# A nanobody against ester cyclase, one mutation at a time

This site on ester cyclase posed a problem of fit. Its helices and strands are rich in valine, leucine and phenylalanine, with polar residues scattered among them. Nonpolar side chains offer little directional bonding, so a binder must match their shape without burying charges that lack a partner.

Target sequence: MLEAFVAEDVVEHQRGNSPGLDGVKAVANVLHRWMSDFSLTVEDVVVAGDVVWTRNRARGINTGSVMGLAPTNQPLEVDVFDVGRFENDKMVEHWGVADQLGLLLQVGFDPRTAGRQRA

Starting nanobody: QVQLQESGGGSVQAGGSLTLSCAASGYTLAVHIVGWFRQAPGKENEGVAAIGFTGRQKTYADSVKGRFTISRDNAKDTVYLRMNSLKPEDTAIYYCASRPPLIGPDSAPAYWGQGTQVTVSS

The predicted pose of the binder on its target:
Amino acid sequence: MLEAFVAEDVVEHQRGNSPGLDGVKAVANVLHRWMSDFSLTVEDVVVAGDVVWTRNRARGINTGSVMGLAPTNQPLEVDVFDVGRFENDKMVEHWGVADQLGLLLQVGFDPRTAGRQRA
Amino acid sequence: QVQLQESGGGSVQAGGSLTLSCAASGYTLAVHIVGWFRQAPGKENEGVAAIGFTGRQKTYADSVKGRFTISRDNAKDTVYLRMNSLKPEDTAIYYCASRPPLIGPDSAPAYWGQGTQVTVSS
């Protein structure tokens, strides 16, 4: 049923995501490799014409390696913002961003201080 | 304060018809994709039908195609499932669920109703 609401050739603007419907599926596979008990809940939504904006919360247990780091086996919780443009109820264009700093801090990496630790 | 409520369930003889309603309060369905799901005793939850937020895109499970029709009335924040030619196999608790049209990894619906029983006797 999901494929009925996403265009096969959906245009993806989020850096790190692959284009098309296959790219949407690939993101799901990565998230499931990073964590168990994964869930994504919609916290807020706004519609402006054919464009939909959502604030979402992703949750899970960090049981897989994230960006080469050892699993913490602790809960992860990350805000995720998505924007989609729709034609005839199908998403044809997507933008998105996640709280990547918050994610990295939770898995034990602070990029704001990593250079100082080496110095 | 945010609610999604099914109604219209009941008992019917095989070959009969029922129309289920799914009404939202505390938010508008006009921006949500809405789906109907069912769970028969001892079975897993099954997607039955879904409708896009404008009503133009509709999908159905193979087991109900040609018998069930999903529709929406956004002015009333209500989605309907018209069920014709009902079979004993359609006996289940029917749930509606809604989410905004953006599709996330596991696509779990954001809001669920409490369910309405449909019983189809031979």

All structures and outcomes here were computed, with each mutation judged from a predicted complex and nothing measured. Numbering runs sequentially along each chain and follows no antibody scheme. Each variant was compared with the parent, meaning the best design so far. The first parent, the starting nanobody, could not be placed reliably on the target.

## 1. Binder position 31

Phenylalanine in place of Val31, in CDR1, left the modelled interaction about the same. The larger, aromatic side chain offered more nonpolar surface, but neither version docked convincingly. Valine was kept.

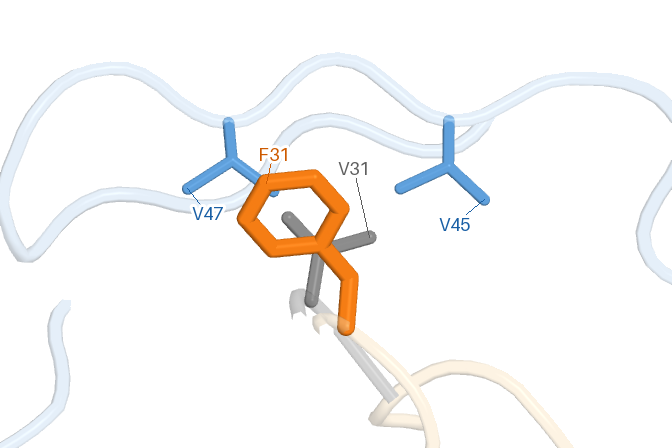
Phenylalanine (orange) in place of binder Val31 (gray), with target Val45 and Val47 (blue). Only one of the repeated predictions is pictured each time, with dashes for its possible hydrogen bonds; the description keeps to bonds found in a majority of the models.

## 2. Binder position 100

Tryptophan in place of Pro100 made no appreciable difference to predicted binding. Exchanging a rigid CDR3 residue for a broad aromatic one left the binder's placement unresolved, and the parent stood.

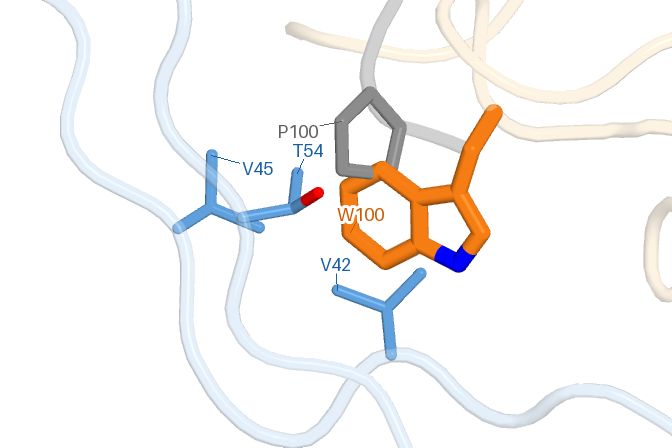
Tryptophan in place of binder Pro100, with target Val42, Val45 and Thr54.

## 3. Binder position 59

With asparagine in place of Thr59, the nanobody was about as likely to bind, by the model. Neither small polar residue at this CDR2 position gave a trustworthy complex, so threonine stayed.

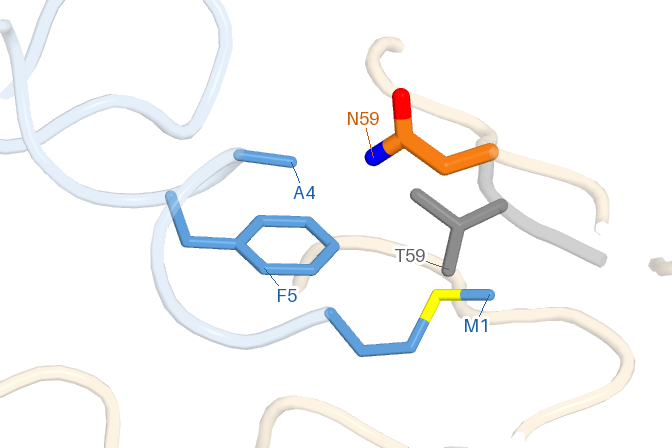
Asparagine in place of binder Thr59, with target Met1, Ala4 and Phe5.

## 4. Binder position 52

Methionine in place of Gly52 weakened the modelled interaction and was dropped. CDR2 may have lacked room for a side chain here, although with both poses uncertain, no contacts could explain the loss.

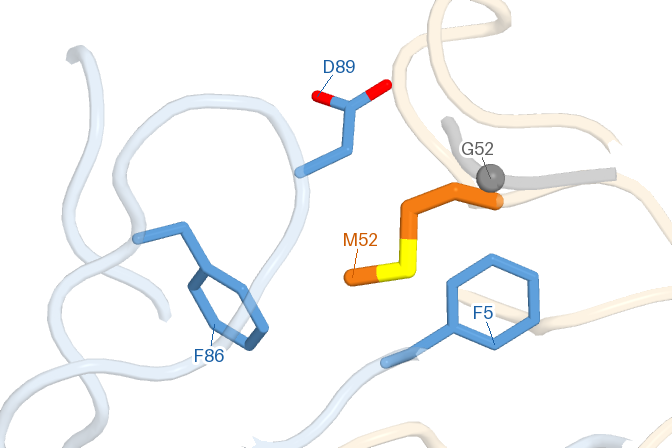
Methionine in place of binder Gly52, with target Phe5, Phe86 and Asp89.

## 5. Binder position 53

Methionine in place of Phe53 strengthened the modelled interaction. Where the parent had no dependable placement, this variant settled with its CDR2 methionine against target Val52 and Phe86. A flexible nonpolar chain may have fitted that patch more easily than a rigid ring. This variant became the parent.

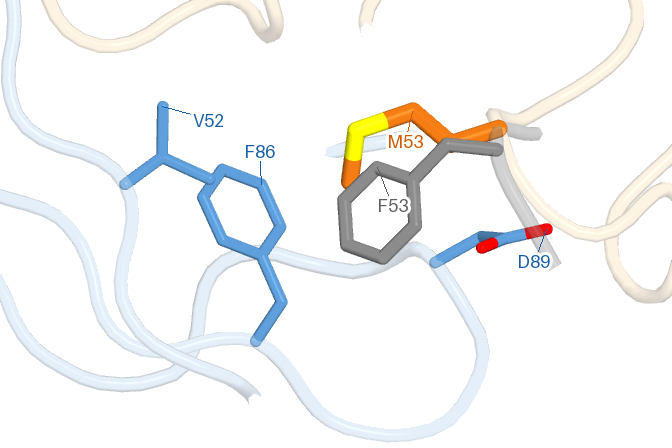
Methionine in place of binder Phe53, with target Val52, Phe86 and Asp89.

## 6. Binder position 51

Glutamate in place of Ile51 made binding less likely, by the model. The CDR2 isoleucine had only grazed target Phe5, yet the variant lost its defined pose. So slight a contact explained little; the charge may instead have disturbed the nanobody's own packing. Isoleucine stayed.

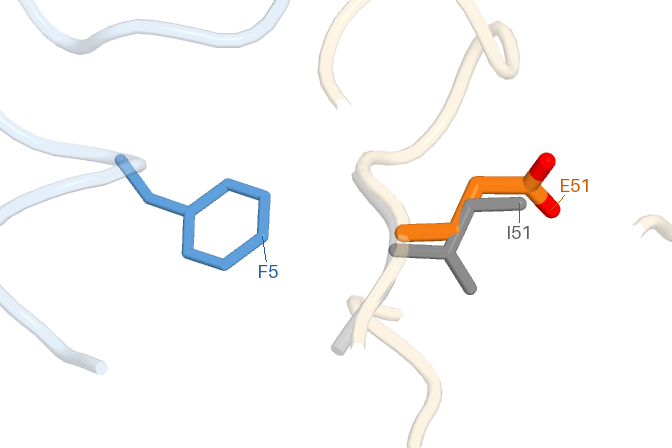
Glutamate in place of binder Ile51, with target Phe5.

## 7. Binder position 105

Methionine in place of Pro105 left predicted binding essentially unchanged. The CDR3 proline had rested on target Val27, whereas methionine lay against target Leu40. One nonpolar contact apparently substituted for another, and the mutation was not adopted.

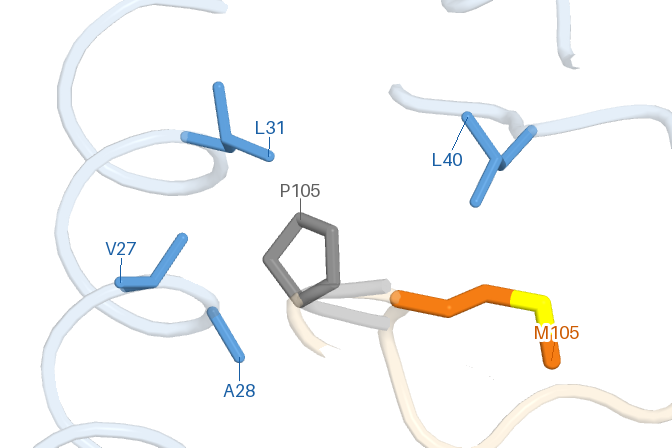
Methionine in place of binder Pro105, with target Val27, Ala28, Leu31 and Leu40.

## 8. Binder position 55

With arginine in place of Gly55, the modelled interaction became far weaker. The glycine backbone had hydrogen-bonded to target Asp89, but the variant could not be positioned reliably. Although arginine can pair with aspartate, this part of CDR2 probably depended more on glycine's small size or backbone freedom. Glycine was retained.

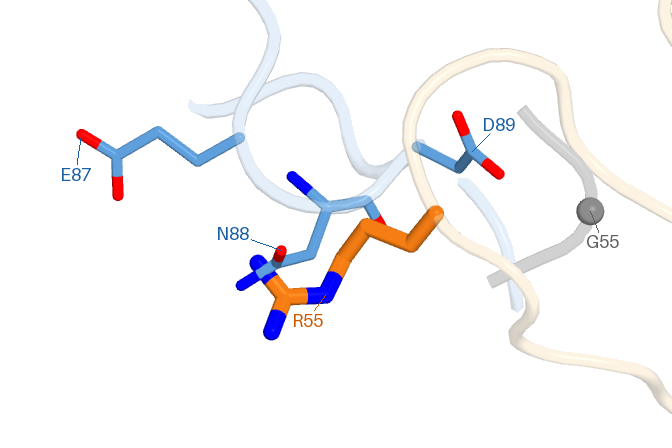
Arginine in place of binder Gly55, laid onto the parent's pose, with target Glu87, Asn88 and Asp89.

## 9. Binder position 33

Threonine in place of Ile33 lowered the predicted likelihood of binding and was discarded. Isoleucine in CDR1 had packed against target Phe5, and no clear pose survived its replacement. Threonine is similarly branched but shorter and more polar, plausibly a poorer partner for the ring.

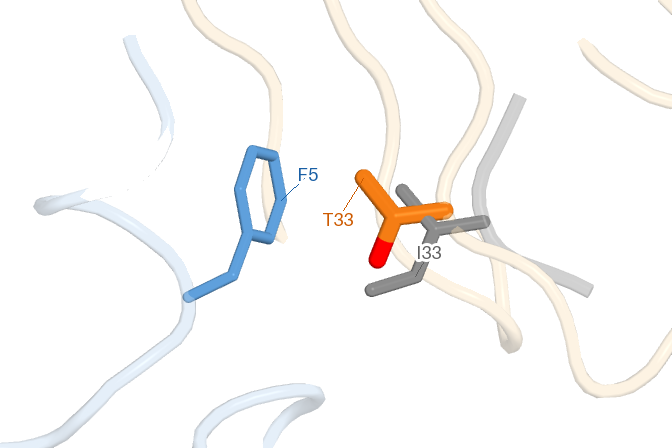
Threonine in place of binder Ile33, with target Phe5.

## 10. Binder position 52

Phenylalanine in place of Gly52 made the design far less likely to bind, by the model. Glycine had lightly touched target Phe5 and Asp89; with the ring added, docking became uncertain. Together with the earlier methionine result, this suggested a space too tight for bulky side chains. The parent stood.

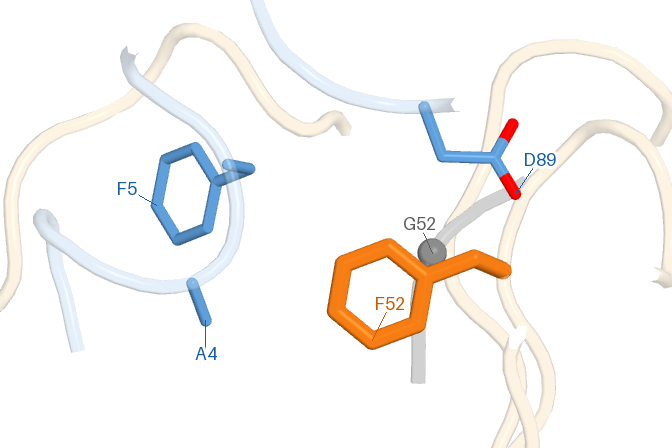
Phenylalanine in place of binder Gly52, with target Ala4, Phe5 and Asp89.

## 11. Binder position 50

Tyrosine in place of Ala50 gave a weaker modelled interaction. Alanine, at the start of CDR2, had nestled against target Met1 and Phe5, while the variant had no secure placement. Tyrosine probably overfilled a space suited to a methyl group, and alanine was kept.

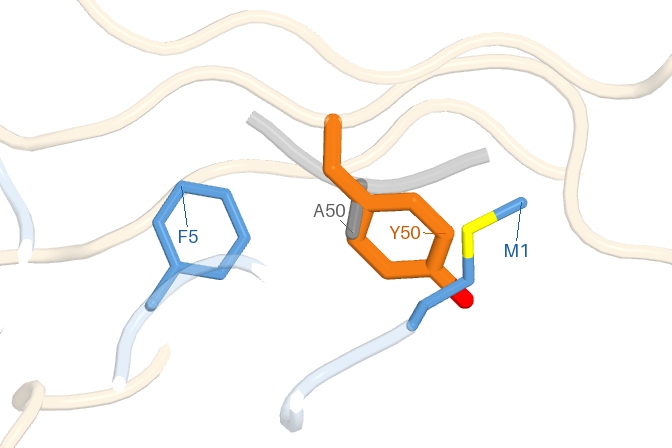
Tyrosine in place of binder Ala50, with target Met1 and Phe5.

## 12. Binder position 55

Tyrosine in place of Gly55 sharply weakened predicted binding and was set aside. The pose that held glycine's backbone hydrogen bond to target Asp89 again gave way to an uncertain one. Aromatic and charged replacements had now fared alike, pointing toward loop geometry as the constraint.

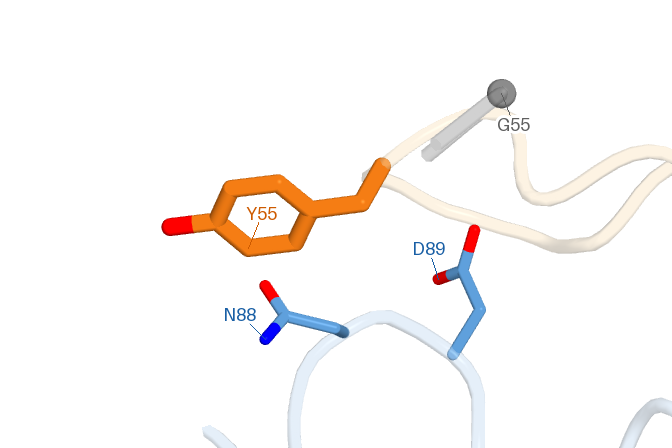
Tyrosine in place of binder Gly55, laid onto the parent's pose, with target Asn88 and Asp89.

## 13. Binder position 33

Arginine in place of Ile33 left the modelled interaction much weaker. No credible arrangement replaced isoleucine's packing on target Phe5. As with threonine, a nonpolar contact seemed to have been sacrificed, and added length and charge may explain the larger loss. Isoleucine remained.

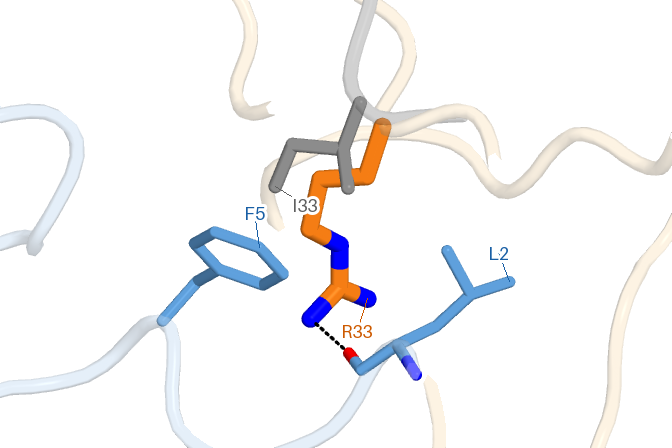
Arginine in place of binder Ile33, with target Leu2 and Phe5.

## 14. Binder position 106

Tyrosine in place of Asp106 made binding more likely, by the model. The CDR3 aspartate had lain against target Phe38, whereas tyrosine packed on target Leu2 and Glu3. Binder Leu102 also gained contact with target Val52. Removing a charge from nonpolar surroundings may have helped, as may the apparent repositioning of the loop. The new parent carried Met53 and Tyr106.

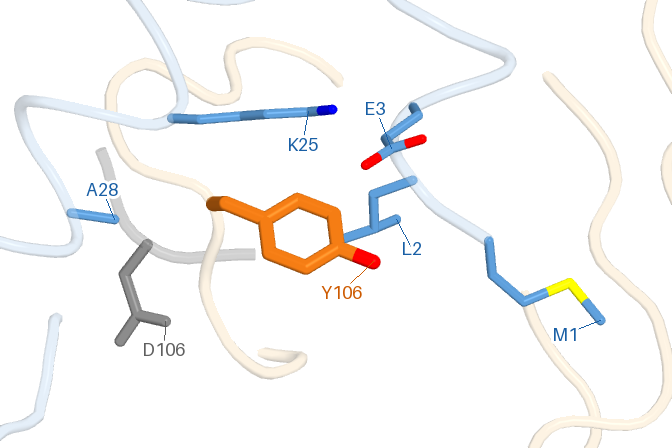
Tyrosine in place of binder Asp106, the old binder laid onto the new pose, with target Met1, Leu2, Glu3, Lys25 and Ala28.

## 15. Binder position 102

With valine in place of Leu102, the modelled interaction became far stronger. Both CDR3 side chains touched target Val52, Thr54, Asp82, Val83, Gly84 and Phe86, so their own partners did not explain the gain.

Nearby, binder Ile103 picked up target Val24, binder Pro105 exchanged target Ala28 for Val80, and binder Ser107 formed a hydrogen bond to target Asn29. The shorter valine may have let the whole loop seat better against the strands and neighbouring helix. Val102 joined the parent.

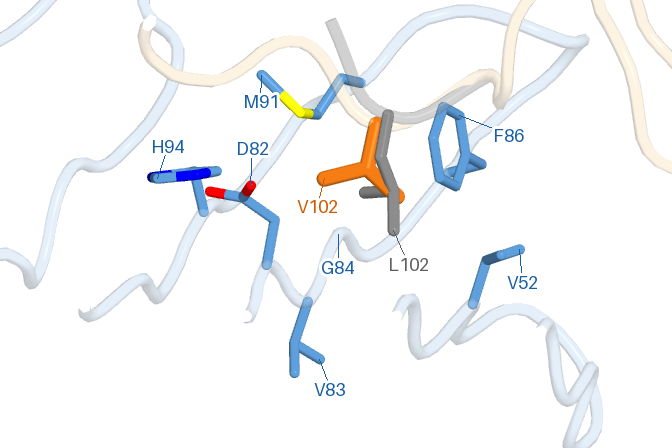
Valine in place of binder Leu102, with target Val52, Asp82, Val83, Gly84 and Phe86.

## 16. Binder position 108

Glutamate in place of Ala108 reduced predicted binding. The CDR3 alanine had packed against target His32, but glutamate merely brushed target Phe38. Binder Pro101 lost target Val52, and binder Ile103 left target Leu2 and Val6 while gaining Leu40. The longer, charged side chain seemed to displace the loop, and it was not carried forward.

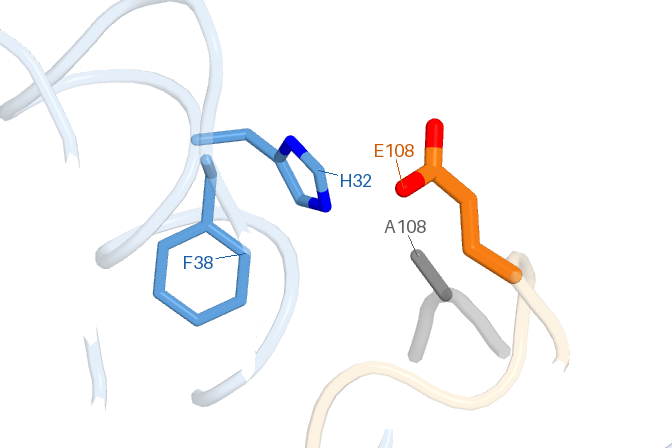
Glutamate in place of binder Ala108, with target His32 and Phe38.

## 17. Binder position 101

Alanine in place of Pro101 weakened the modelled interaction. The CDR3 proline had spanned target Val52 and Phe86; alanine reached only Phe86. Binder Val31 lost target Val47, binder Thr59 lost target Met1, and binder Gln57 lost its hydrogen bond to the backbone of target Ala4.

New contacts from binder Met53, Pro105 and Tyr106 to target Phe86, Gln14 and Leu31, respectively, evidently did not compensate. Proline probably supplied stiffness as well as packing, and it stayed.

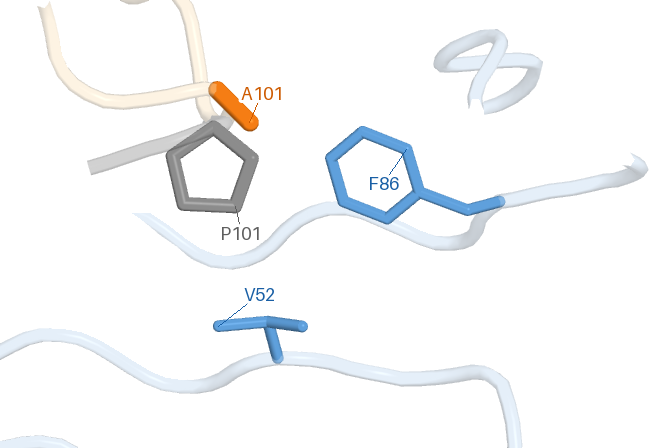
Alanine in place of binder Pro101, with target Val52 and Phe86.

## 18. Binder position 100

Methionine in place of Pro100 made binding far less likely, by the model, and was rejected. Proline had sat against target Val42 and Thr54, whereas the variant lacked a reliable pose. Its ring may have held CDR3 in shape. Tryptophan had been neutral here, but in a parent with no settled interface to lose.

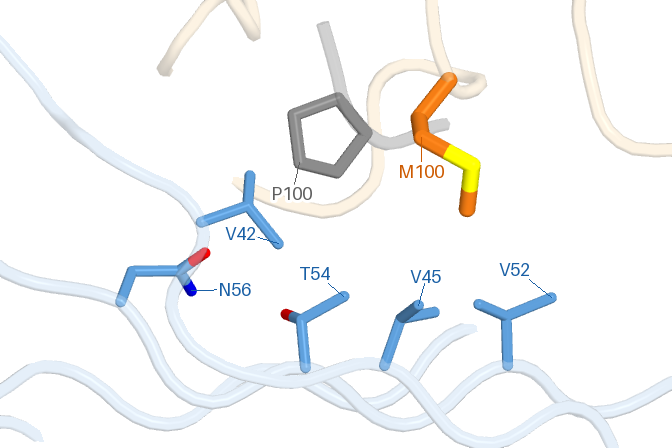
Methionine in place of binder Pro100, with target Val42, Val45, Val52, Thr54 and Asn56.

## The resulting design

The best design was variant 15, combining methionine in place of Phe53, tyrosine in place of Asp106 and valine in place of Leu102. Its modelled interaction was far stronger than the starting nanobody's, although the interface was predicted with only moderate confidence.

Final sequence: QVQLQESGGGSVQAGGSLTLSCAASGYTLAVHIVGWFRQAPGKENEGVAAIGMTGRQKTYADSVKGRFTISRDNAKDTVYLRMNSLKPEDTAIYYCASRPPVIGPYSAPAYWGQGTQVTVSS

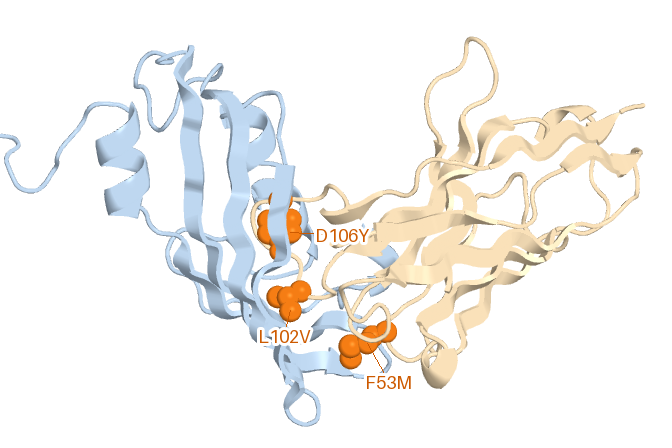
The whole final complex, with the target pale blue, the binder pale orange and side chains that differ from the start as orange spheres.

## What this target wants from a binder

The predictions favored a compact, nonpolar CDR3 segment against the target's strands, with prolines at binder positions 100 and 101 and valine over leucine at 102. Binder Ile103, Pro105, Ser107 and a small Ala108 extended the interface along the helices. Tyrosine was preferred to aspartate at binder position 106, though its partners shifted: in the final model it packed on target Leu40 and hydrogen-bonded to target Asn56.

Around target Phe5, the predictions favored nonpolar Ile33 and small Ala50 and Gly52 on the binder, with Ile51 retained and flexible Met53 reaching target Val52. The binder backbone from Thr54 through Gln57 hydrogen-bonded to target Asp89, an arrangement best served by glycine at 55 among the residues tried.

By the model, the binder changes to avoid were bulk at 50, 52 or 55, polarity or charge at 33, glutamate at 51 or 108, and loss of Pro100 or Pro101 once the loop was seated.